Mutations in a minibinder against a Luteimonas TonB C-terminal domain-containing protein

The surface this binder covers is made of strands and adjoining loops, mixing nonpolar side chains, charged groups and exposed backbone. It belongs to a TonB C-terminal domain-containing protein from Luteimonas, and the binder is a helical protein of 72 residues. All structures here are models, and every effect on binding is a prediction drawn from them.

Target sequence: MTARRYACCILPCLAVALMACSHRTAGVQRAMVLPPMAQVHSVESNQRFLMASPIHDPDPTFPAGARLDGELRLCVGFVVDAEGAVRDVAADRAEQACADPADPAARPFVDAVTATLRNWRYFGGAVCTFPAGVDPDRDPRCEGAGVAVDAVPIRLRYTFTFSSERGGRVSRNTAGSAPAGSVR

Starting binder: MTLDELFKRLNKYFIKNRKNFFEYIEKLYKEFEESADRLSPEEREAYEFLKEFLEKYSSEEGLEEYLFGPSQ

All mutations are in the binder. Each mutant is made from the running best, initially the starting binder, and compared with it.

Problem: What does Y66H, in helix 4, do to predicted affinity?

Solution: Predicted affinity rises, and Y66H enters the running best. Like tyrosine, histidine lies against target P54 and hydrogen-bonds to its backbone. A smaller polar ring may fit this spot more comfortably, although the unchanged contacts do not explain the gain.

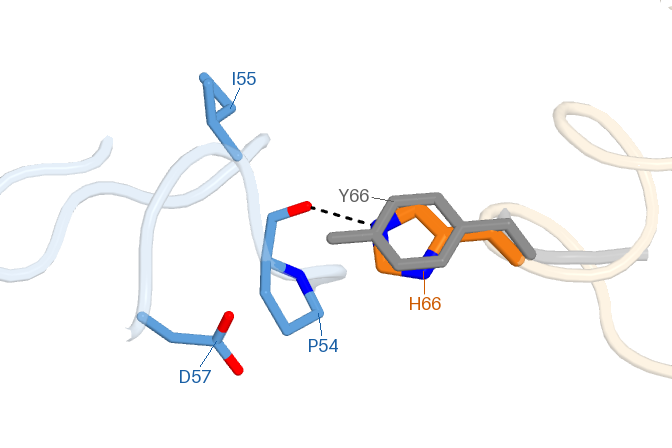
Y66H beside target P54, I55 and D57, with the old side chain gray, the new one orange and target residues blue. Dashes in these pictures mark polar contacts in a single prediction; the text counts only contacts that most of the models share.

Problem: How does L67Y, also in helix 4, fare?

Solution: It is expected to reduce affinity and is dropped. The backbone of binder L67 hydrogen-bonds to target S53, while its side chain meets F123. Tyrosine touches both residues but trades that bond for one to the P54 backbone. Elsewhere, binder N11 and I15 gain packing, but R18 loses its hold on target C142, and E64 its packing against R141. The bulkier ring may disturb how the binder sits.

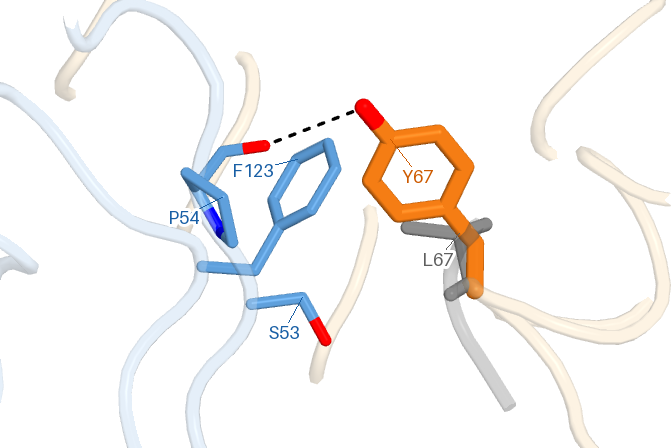
L67Y with target S53, P54 and F123.

Problem: What follows from F49L/F53L in helix 3?

Solution: Predicted affinity falls, so both phenylalanines stay. Binder F49 spans target I55 and H56, whereas leucine reaches only H56. L53 rests more fully on I55 than F53 does, but binder N11 loses its hydrogen bond to the target E83 backbone. The smaller side chains may fill the interface less well, though their effects cannot be separated.

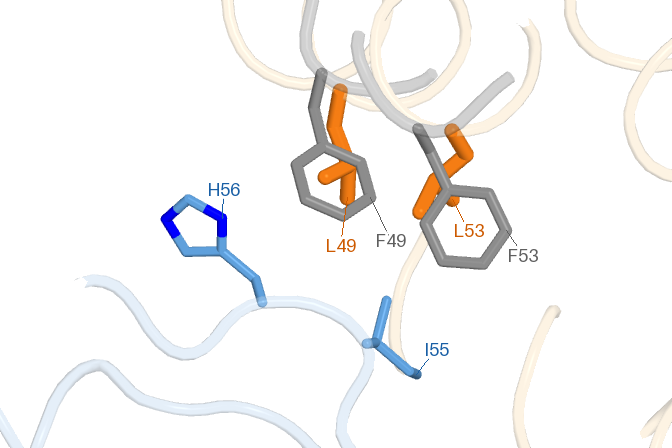
F49L/F53L near target I55 and H56.

Problem: How does N11L/F68Q, in helices 1 and 4, compare?

Solution: Predicted affinity is far lower, and the pair is discarded. In the running best, N11 hydrogen-bonds to the backbone of target E83 and G124, and F68 lies against R141. The mutant yields no reliable binding arrangement, so its contacts are unknown. A leucine side chain cannot hydrogen-bond, and glutamine offers arginine no aromatic face. Either loss could be responsible.

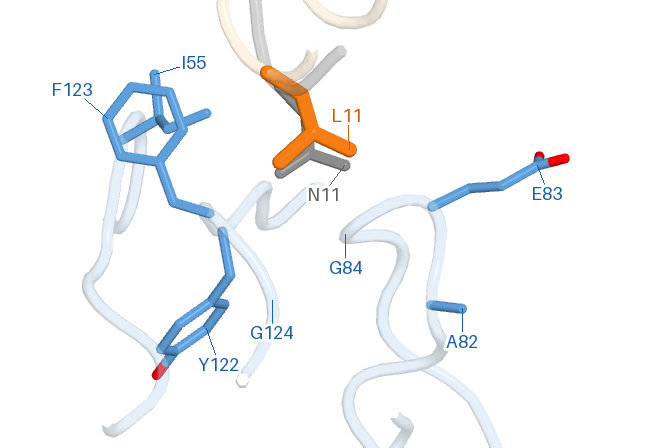
N11L amid target I55, A82, E83, G84, Y122, F123 and G124.

Problem: What is the effect of F7L/F21Y, in helices 1 and 2?

Solution: It is predicted to diminish binding sharply and is not kept. Leucine retains the contacts of F7 with target I55, H56 and R121, and tyrosine those of F21 with F123. Binder N11 gains contact with F123, while R18 leaves target L50. These modest changes do not account for so large a drop, and neither mutation can be singled out.

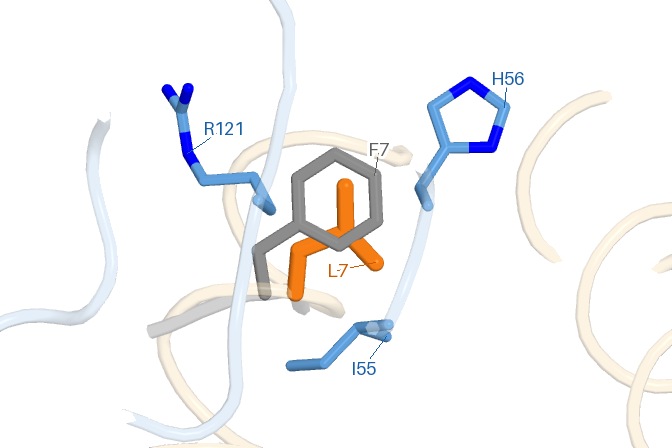
F7L facing target I55, H56 and R121.

Problem: What happens with F7Y/F21H at the same positions?

Solution: The pair is predicted to be neutral, leaving the running best unchanged. Y7 keeps an aromatic ring against target I55, H56 and R121, while H21 has no lasting target contact. Binder R18 gives up L50 and its bond to C142 but reaches E143, and the H66 backbone bonds to target S53. The contact between position 21 and F123 seems dispensable here, unless other changes compensate.

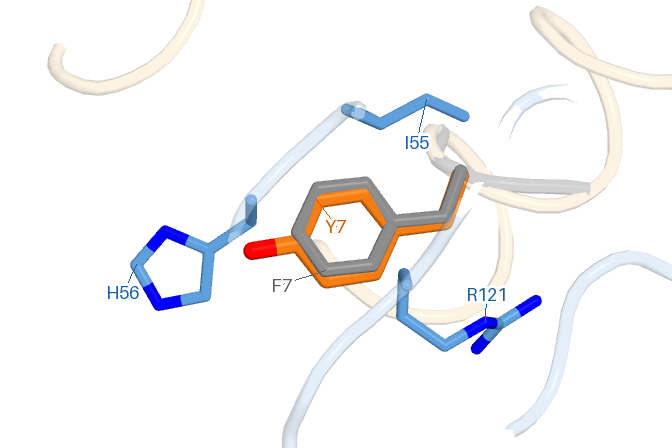
F7Y alongside target I55, H56 and R121.

Problem: What does F14Y do in helix 1?

Solution: Predicted affinity is about the same, and the mutant is not adopted. Both rings rest on target F123. The added hydroxyl finds no hydrogen-bonding partner on the target, which may be why it matters little.

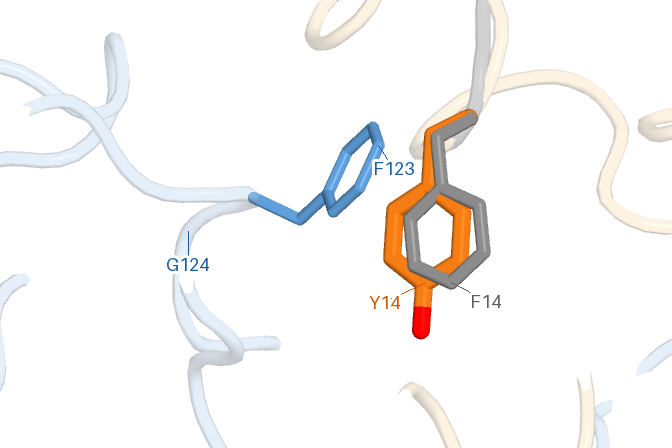
F14Y next to target F123 and G124.

Problem: How does L63F/H66F, in helix 4, fare?

Solution: This pair is predicted to be strongly deleterious and is set aside. L63 has no consistent target contact, and F63 only grazes F123. F66 merely brushes target P54 and cannot supply the side-chain hydrogen bond available to histidine or tyrosine. A new bond from the binder K19 backbone to target E143 does not compensate. The missing polar group is a plausible cause, but crowding at position 63 could also contribute.

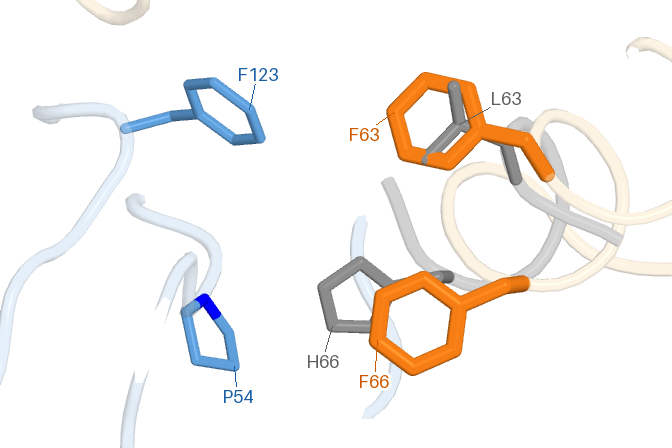
L63F/H66F with target P54 and F123.

Problem: What results from F14Y/E64D, in helices 1 and 4?

Solution: The combination is expected to enhance affinity, and both mutations join Y66H in the running best. Y14 still meets target F123, and D64 preserves the packing and salt bridge that glutamate makes with R141. Since F14Y alone is predicted to be neutral, the gain probably comes from E64D, by itself or together with Y14. The shorter acid may hold the salt bridge with less loss of flexibility.

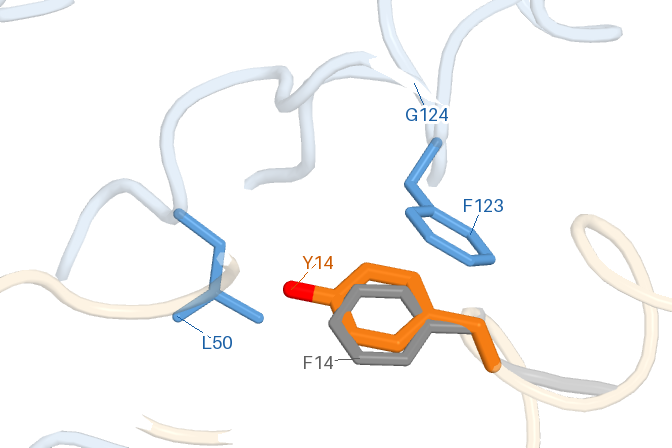
F14Y near target L50, F123 and G124, with the old binder laid onto the new pose.

Problem: What does G62S, in helix 4, do?

Solution: Predicted affinity is higher, and G62S is carried forward. Neither residue makes a steady contact with the target, and binder R18 even loses its packing on target C142, so contacts do not explain the result. Serine restricts the backbone more than glycine and may steady the helix that presents D64, H66, L67 and F68.

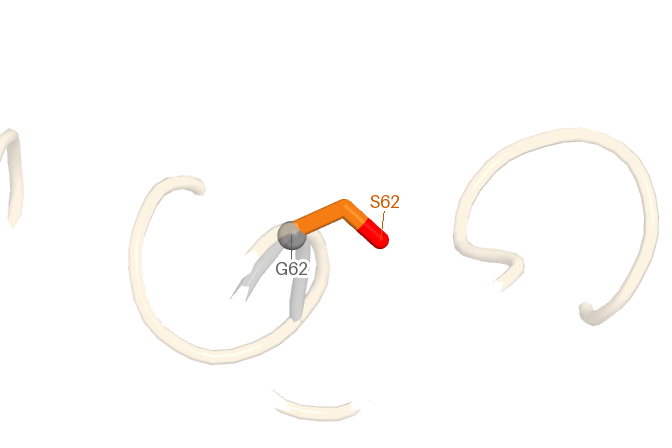
G62S, with no target residue close enough to be drawn.

Problem: How does F7L fare on its own?

Solution: Predicted affinity falls, and F7 stays. Leucine still reaches target I55, H56 and R121, but probably covers them less well than a flat ring. Binder R18 loses target L50, though it also does so in F7Y/F21H without a net predicted cost. F7L therefore probably accounts for part of the drop with F7L/F21Y.

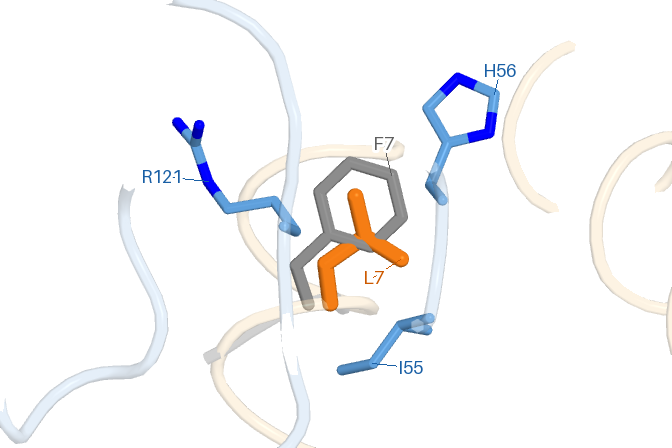
F7L on its own beside target I55, H56 and R121.

Problem: What is the effect of F53L/F68Y, in helices 3 and 4?

Solution: It is expected to reduce affinity greatly and is rejected. In the current running best, binder F53 lies against target F123, a contact leucine does not maintain. Y68 stays on target R141, and binder R18 regains its packing on C142. F53L appears in both mutants that shrink helix 3 side chains, making it a suspect, but the hydroxyl of Y68 could also be unwelcome.

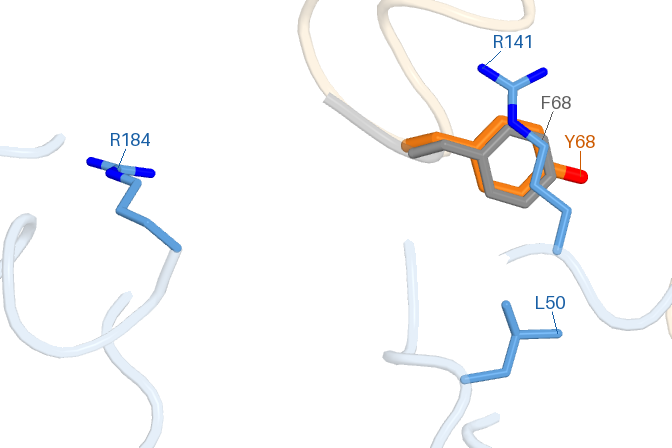
F68Y with target L50, R141 and R184.

Problem: How does F7L/L67M, in helices 1 and 4, compare?

Solution: Predicted affinity is lower, so the running best stands. L7 retains the same neighbors as F7. M67 keeps contact with target F123 but loses the backbone bond to S53, while binder N11 and R18 gain packing on F123 and C142, respectively. F7L alone gives a comparable outcome, so methionine shows neither a rescue nor a clear added cost.

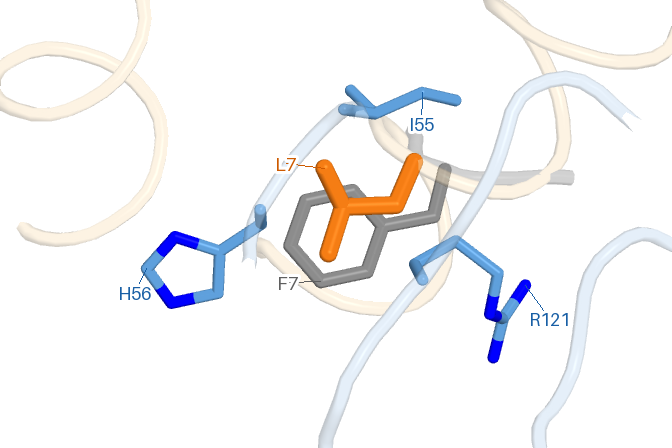
F7L, from F7L/L67M, against target I55, H56 and R121.

Problem: What follows from F49E in helix 3?

Solution: Predicted affinity falls steeply, and F49 is retained. Glutamate touches and hydrogen-bonds to target H56 but abandons I55, and the binder shifts. Binder K8 gains a salt bridge to target E83, which N11 also packs against. However, F7 leaves H56, and R18 and H66 lose their bonds to the backbone of C142 and P54. The new polar contacts apparently cannot make up for replacing the ring over nonpolar I55 with a charge.

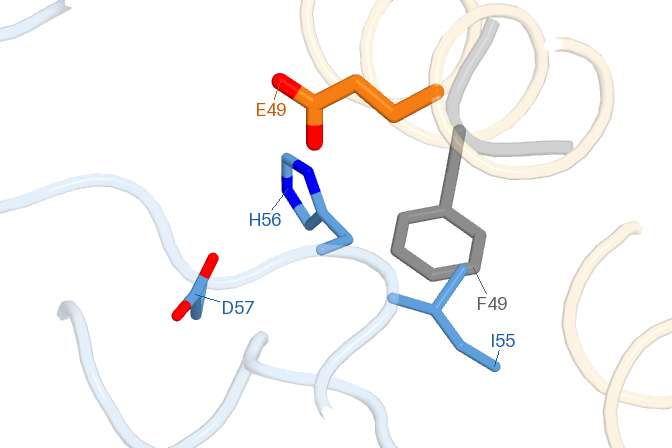
F49E near target I55, H56 and D57, with the old binder laid onto the new pose.

Problem: What does I15V do in helix 1?

Solution: It is predicted to diminish binding and is not kept. Both side chains touch target A151. Valine is one carbon shorter and may fill the space beside this small residue less completely.

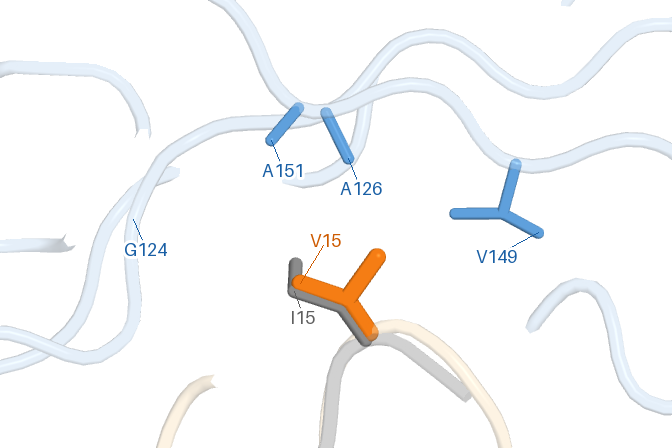
I15V with target G124, A126, V149 and A151.

The best design overall carries F14Y/G62S/E64D/Y66H. Its predicted affinity is far higher than that of the starting binder, and its interface is modeled with confidence.

Final binder: MTLDELFKRLNKYYIKNRKNFFEYIEKLYKEFEESADRLSPEEREAYEFLKEFLEKYSSEESLDEHLFGPSQ

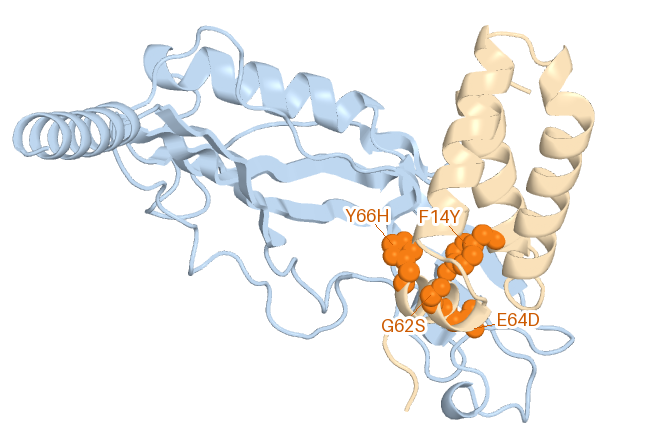
The whole final complex, with the target pale blue, the binder pale orange and side chains that differ from the start shown as orange spheres.

The predictions favor aromatic rings at binder positions 7 and 49 over target I55 and H56, with L10 alongside. Around target F123, the best design places Y14, F21, F53 and L67, and phenylalanine serves about as well at 14. Isoleucine is preferred to valine at 15, against target A151.

Among polar contacts, the models favor histidine at binder position 66 for the target P54 backbone, and probably aspartate at 64, beside F68, for target R141. Serine at 62 is predicted to help without a direct contact. Binder N11 and R18 bond to target backbone, and D4 pairs with target R121, though none of the three is tested alone.

The predictions argue against leucine at 7, valine at 15, glutamate at 49 and tyrosine at 67. Removing the hydrogen-bonding groups at 11 or 66, or the rings at 53 or 68, also looks risky, but that evidence comes only from paired mutations.